The binder, a nanobody, covers a surface of a bacterial mRNA interferase where hydrophobic strand residues lie beside a methionine-bearing loop and several basic side chains. All structures and binding outcomes here are computed, and none has been checked by experiment.

Target sequence: MTTPKQGDIYLVVLDPTIGTEMAKTRPGVIISNDHANKGSNRVSIVPITSSNVVKVYPFEVFLPAKSESSLTCDSKIACDQVRSIDKRRLLKKLGSVSYDTMEGIKAALRLHFAL

Starting nanobody: QVQLQESGGGLVQAGGSLRLSCAASAADTIVIGIGWYRQAPGKERAAAAAAFINGFILAADSVKGRFTISRDNAKNTVYLQMNSLKPEDTAVYYCAAKDLDNIDKQYWGQGTQVTVSS

Folding the sequences together gives this model.
Amino acid sequence: MTTPKQGDIYLVVLDPTIGTEMAKTRPGVIISNDHANKGSNRVSIVPITSSNVVKVYPFEVFLPAKSESSLTCDSKIACDQVRSIDKRRLLKKLGSVSYDTMEGIKAALRLHFAL
Amino acid sequence: QVQLQESGGGLVQAGGSLRLSCAASAADTIVIGIGWYRQAPGKERAAAAAAFINGFILAADSVKGRFTISRDNAKNTVYLQMNSLKPEDTAVYYCAAKDLDNIDKQYWGQGTQVTVSS
């Protein structure tokens, strides 16, 4: 398995729910630094959603369809929804964000966390 | 589209074992997860275990230690090995799958009956 890198987009198993449906899967961006990504069994991610993309808040980053990933819909990166997850939940790499998009994510995280 | 075919159900005495198989066939898509659900009489269908294409496994607490799920990627097939079976494991067992192209949709098999007698 390839080591996940900051800025990689993965399809992720987010919820370990047991119910009538299989666990929720959604794309997400690796935001943890690459030193941590190499040395830990966990990574930090922010999810990507295609919901309500007309309104993009300052803690979100717009991601146009087919620009930096294989995603077919305009999306946004919800940088307020940070999660730490086990690397085994990273199902498949879908692409990587550009440098500019990663800088936007960092800015959104600084805003959200008052850093 | 994903098509699923279950097999391996039947009647077994308590303490016995069964192995269920679910073969998935899919054209023009990747099956990212295959799981087993069960529905006991008068109950809602509930997840038992799931296996994902990267080897990640989820299992319900009620079956941990007794049921083992495995996946043969070459055959696009998952197996549910059920050991130490109890009468409360009696249910219709359904295979379910998710594909990469429509992650909001879940495909279902026809179901296979498992009956555990005391």

Numbering runs sequentially along each chain, without an antibody scheme. At the start, the nanobody's CDR2 meets target V13, M22 and the stretch from R88 to L91. CDR1 touches target L11, CDR3 reaches target L11, E21, M22, R26 and K92, and the framework lies along the target loop from I18 to M22.

## Mutant 1: L100Y+I103L

In CDR3, L100 rests against target K92 and I103 against target L11. The modelled interface after L100Y+I103L is plausibly less stable, so the starting design stays. No reliable pose emerges to show which mutation is responsible.

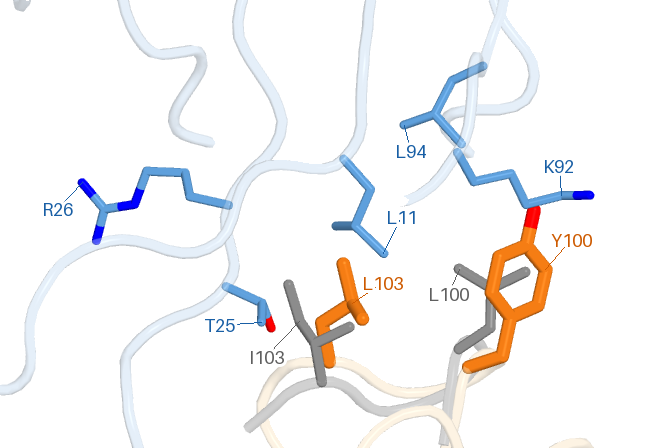
L100Y+I103L near target L11 and K92, with old side chains gray, new ones orange and target residues blue. Only one of the repeated predictions is pictured each time, with dashes for its possible hydrogen bonds; the text follows the consensus of the predictions, so the two can differ.

## Mutant 2: I34L+F52R

I34 in CDR1 grazes target M22, while F52 in CDR2 sits among target V13, M22 and L91. The predicted call is reduced binding, and both mutations are dropped. The pose is uncertain, but arginine's charge may suit that hydrophobic patch poorly.

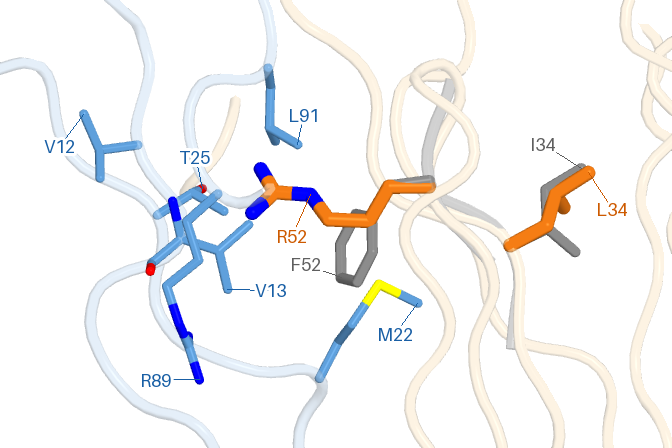
I34L+F52R laid onto the earlier pose, near target V13, M22 and L91.

## Mutant 3: I57T+K98I

I57 in CDR2 has no lasting target contact, and K98 in CDR3 leans on target M22. With I57T+K98I in place, predicted binding rises, and both carry forward. T57 stays out of contact, I98 still meets M22, and binder L58 gains target I18. Isoleucine may partner methionine better than charged lysine does, though its effect is not isolated.

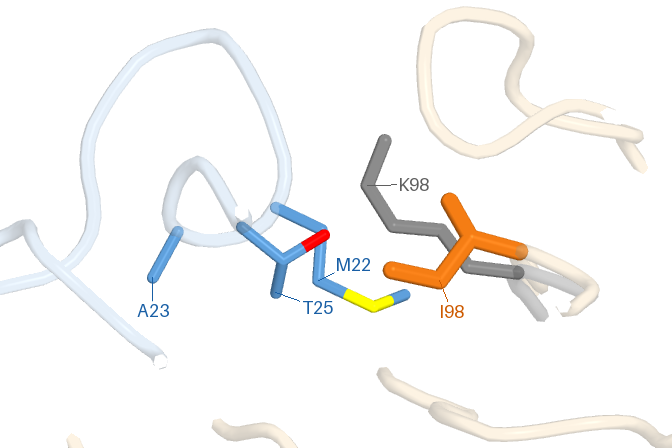
K98I beside target M22, A23 and T25.

## Mutant 4: F56Y+Q106T

F56 in CDR2 contacts target V13, R88 and R89, and Q106 in CDR3 touches target M22. Computed binding is roughly level with the best design so far, which stays. Y56 keeps the same partners, T106 loses its contact, and binder L58 adds target P16. The preserved aromatic ring may be why little changes.

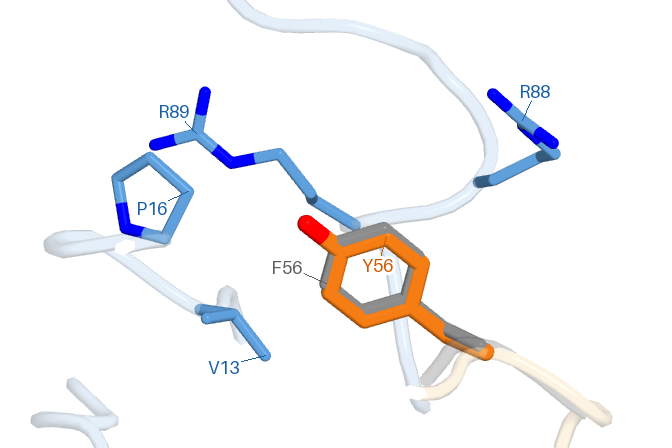
F56Y among target V13, R88 and R89.

## Mutant 5: L58V+I103H

L58 in CDR2 lies against target I18, and I103 against target L11. The L58V+I103H form is predicted to grip less tightly and is set aside. V58 loses I18, while H103 touches target L11 and P27. Valine's shorter reach or histidine's polarity could outweigh the added contact.

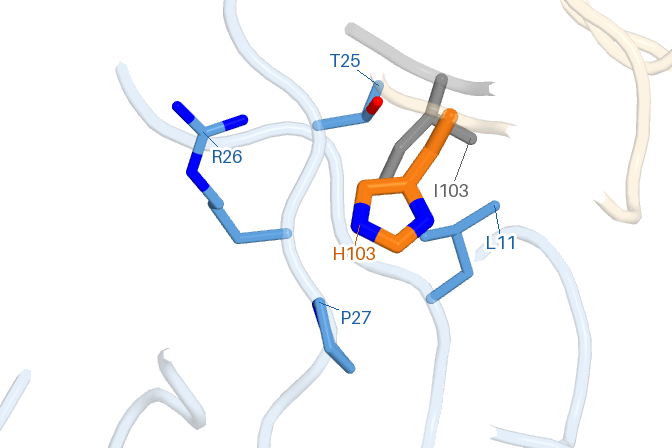
I103H beside target L11 and P27.

## Mutant 6: N54L+F56E

N54 in CDR2 hydrogen-bonds to the backbone of target R88 and L90 and touches L91, while F56 covers target V13, R88 and R89. The modelled interface after N54L+F56E is plausibly far less stable, and neither is kept. No dependable pose results. Leucine cannot make those hydrogen bonds and glutamate lacks the ring, so either loss could matter.

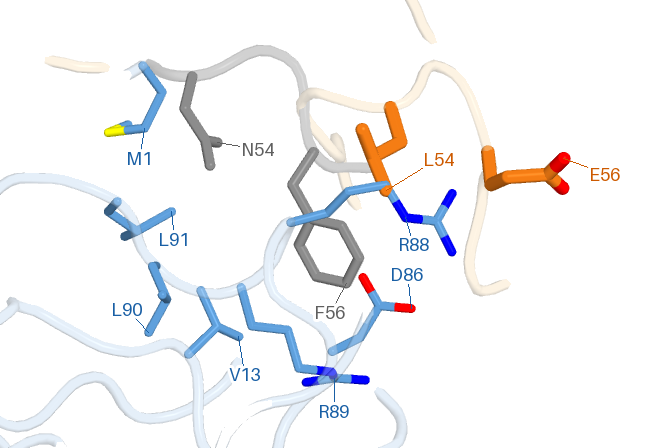
N54L+F56E laid onto the earlier pose, near target R88, R89 and L90.

## Mutant 7: F56H+I103L

F56 lies across target V13, R88 and R89, and I103 meets target L11. The prediction is sharply reduced binding, so the pair is discarded. The mutant cannot be placed with confidence. Histidine's smaller, more polar ring may be a poor substitute for phenylalanine.

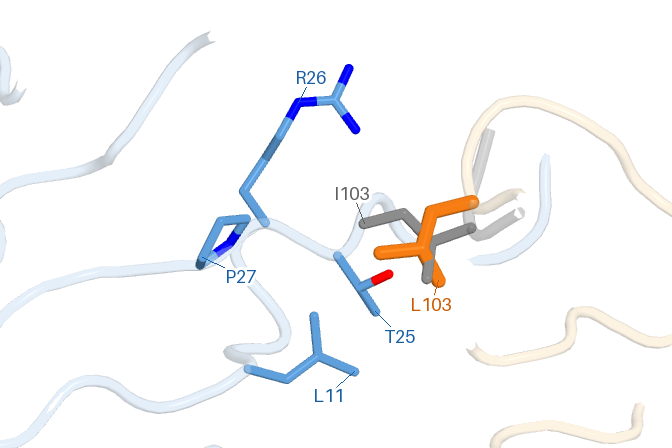
I103L laid onto the earlier pose, near target L11 and P27.

## Mutant 8: F52Y+F56Y

F52 touches target V13, M22 and L91, and F56 touches target V13, R88 and R89. With both tyrosines in place, predicted binding stays about level, and neither is adopted. Y56 retains its neighbours, while Y52 trades M22 for a hydrogen bond to the backbone of target A23. The gain and loss may cancel.

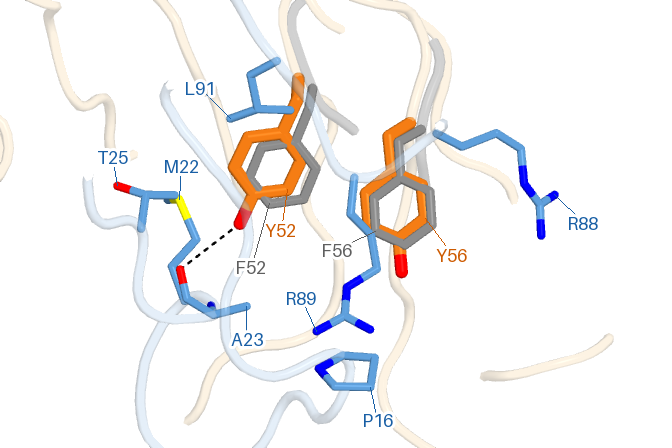
F52Y+F56Y near target M22, A23, R88 and R89.

## Mutant 9: I32V+I103L

I32 in CDR1 and I103 in CDR3 both press on target L11. Computed binding shows a gain over the best design so far, and both mutations carry forward. V32 and L103 still meet L11, while binder I53 gains target L91 and binder L100 reaches target L94. Reshaping this hydrophobic pair may let neighbouring residues settle closer.

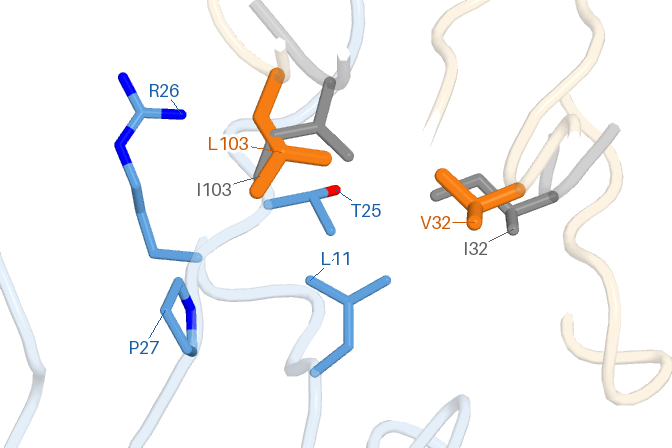
I32V+I103L around target L11.

## Mutant 10: L100F+D104F

L100 now touches target L94, and D104 in CDR3 forms a salt bridge with target R26. The L100F+D104F form is expected to grip far less tightly and is dropped. F100 contacts target K92 and L94, and F104 target R26 and P27, but binder A47 and I53 lose target I18 and L91, respectively. Ring packing probably cannot replace the charge pair.

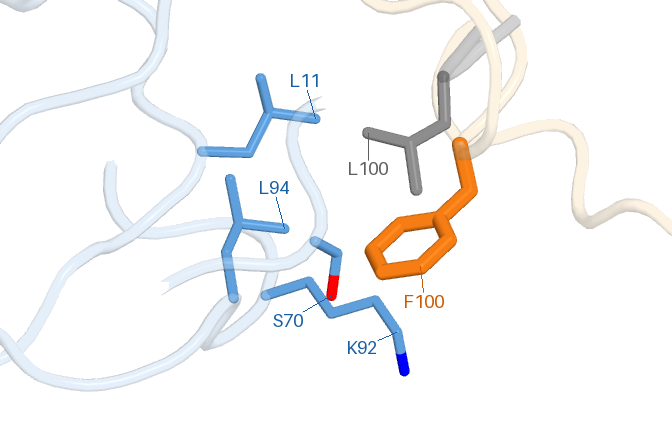
L100F near target L11, K92 and L94.

## Mutant 11: L58V+L100F

L58 rests on target I18, and L100 on target L94. The modelled interface after L58V+L100F is plausibly less stable, so both leucines stay. V58 touches target P16 and I18, and F100 target L11 and L94, yet binder I53 loses target L91. Extra local contacts may come at the expense of fit elsewhere.

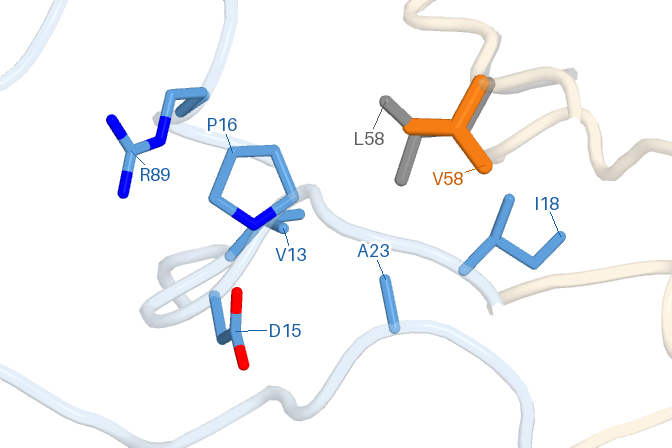
L58V beside target P16 and I18.

## Mutant 12: L100N+D104E

L100 contacts target L94, while D104 pairs with target R26. The predicted call is much weaker binding, and the mutant is rejected. N100 only brushes target K92, and E104 hydrogen-bonds to target S50 instead of bridging to R26. Binder A47 swaps target I18 for M22, and binder I53 and I98 lose target L91 and M22, respectively. Preserving charge apparently does not guarantee a salt bridge, and losing leucine may also hurt.

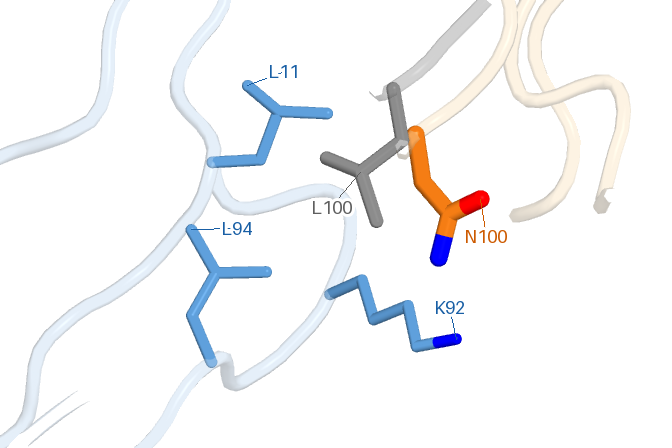
L100N near target K92 and L94.

## Mutant 13: N54I+F56Y

N54 bonds to the backbone of target R88 and L90, and F56 sits against target V13, R88 and R89. With N54I+F56Y in place, predicted binding falls steeply, and the pair is dropped. There is no trustworthy pose, but Y56 is tolerated in earlier mutants, which points to the lost asparagine.

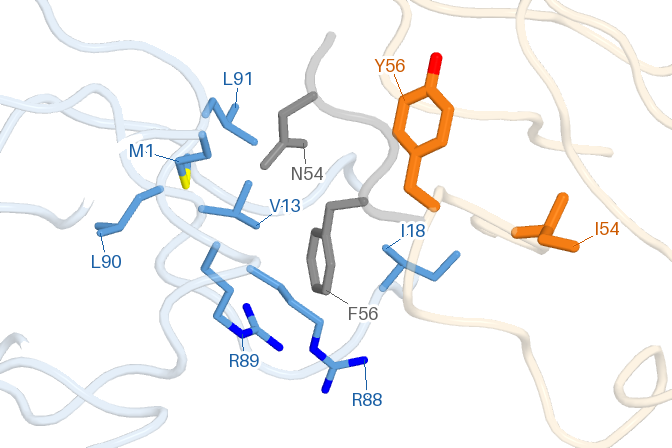
N54I+F56Y laid onto the earlier pose, near target R88, R89 and L90.

## Mutant 14: G33V+F56Y

G33 in CDR1 makes no consistent contact, while F56 meets target V13, R88 and R89. Computed binding improves on the best design so far, and both mutations are kept. V33 reaches target M22, and Y56 holds the same partners. Binder I30 gains target K92, and binder A47 adds target E21 and M22. Valine filling space beside M22 is a likely reason, although it is never tested alone.

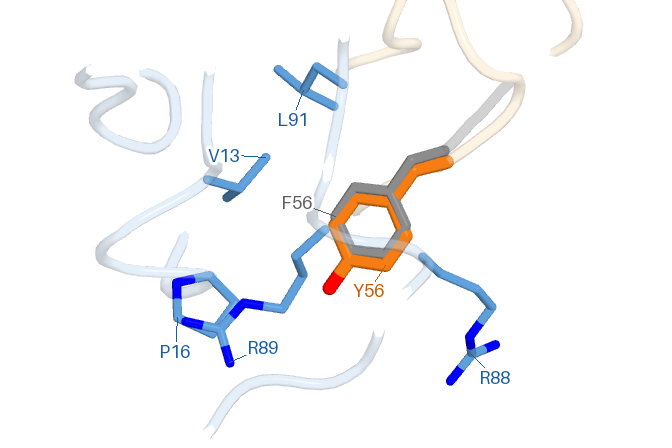
F56Y beside target V13, R88 and R89.

## Mutant 15: N54Y+A59L

N54 hydrogen-bonds to the target backbone at R88 and L90, and A59 in CDR2 skims target I18. The N54Y+A59L form is predicted to grip far less tightly and is discarded. No clear pose emerges. Tyrosine may be too bulky to reproduce asparagine's bonds, and leucine could add crowding.

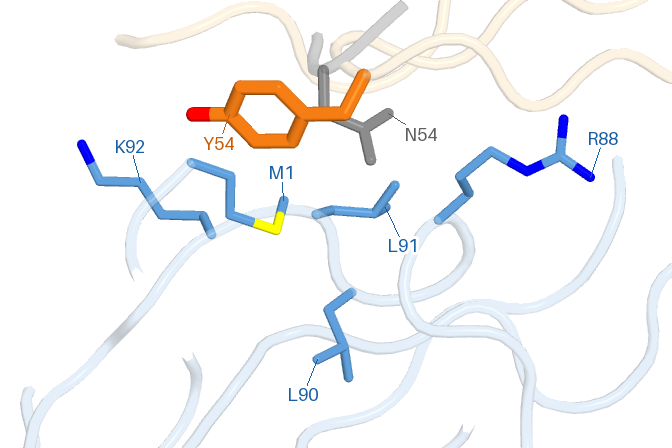
N54Y near target R88, L90 and L91.

## Mutant 16: F52L+L100G

F52 now nestles against target V13, T25 and L91, and L100 against target K92 and L94. The modelled interface after F52L+L100G is plausibly far less stable, and neither is kept. The pose is unresolved, but both mutations remove hydrophobic bulk and may leave gaps.

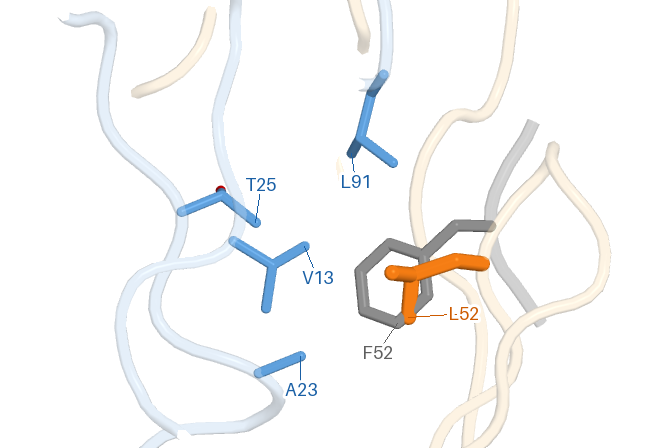
F52L near target V13, T25 and L91.

## What this target wants

The best design overall carries I32V+G33V+F56Y+I57T+K98I+I103L. It is predicted to bind far better than the start, with moderate confidence in the modelled interface.

Final nanobody: QVQLQESGGGLVQAGGSLRLSCAASAADTIVVVIGWYRQAPGKERAAAAAAFINGYTLAADSVKGRFTISRDNAKNTVYLQMNSLKPEDTAVYYCAAIDLDNLDKQYWGQGTQVTVSS

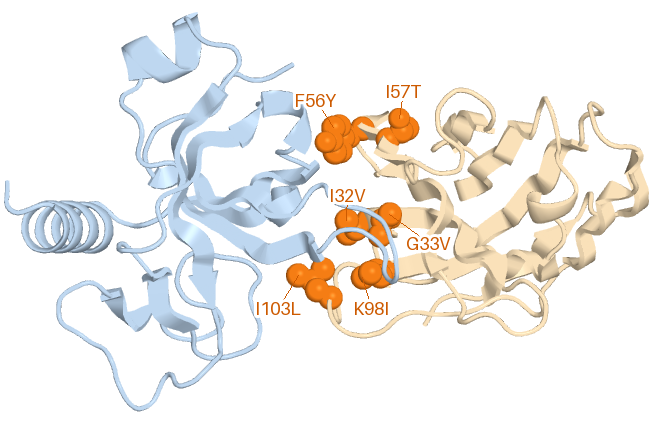
The final complex, with the target pale blue, the binder pale orange and side chains that differ from the start as orange spheres.

The predictions favor aliphatic side chains around the target's hydrophobic residues: binder V33 and I98 at target M22, binder V32 and L103 at target L11, binder L58 at target P16 and I18, and binder L100 at target L94 and neighbouring K92. They also favor phenylalanine or tyrosine at binder positions 52 and 56, beside target V13. Framework residues Y37 and A47, never mutated, hold the target loop through packing and hydrogen bonds to its backbone.

Two polar anchors appear worth preserving: binder N54 against the backbone of target R88 and L90, and binder D104 opposite target R26. Every mutant replacing either is predicted to bind far worse. The predictions also disfavor mutants with charged or smaller residues at 52 or 56, valine at 58, or any tested replacement for L100. Because the mutations come in pairs, these preferences for single positions remain inferences.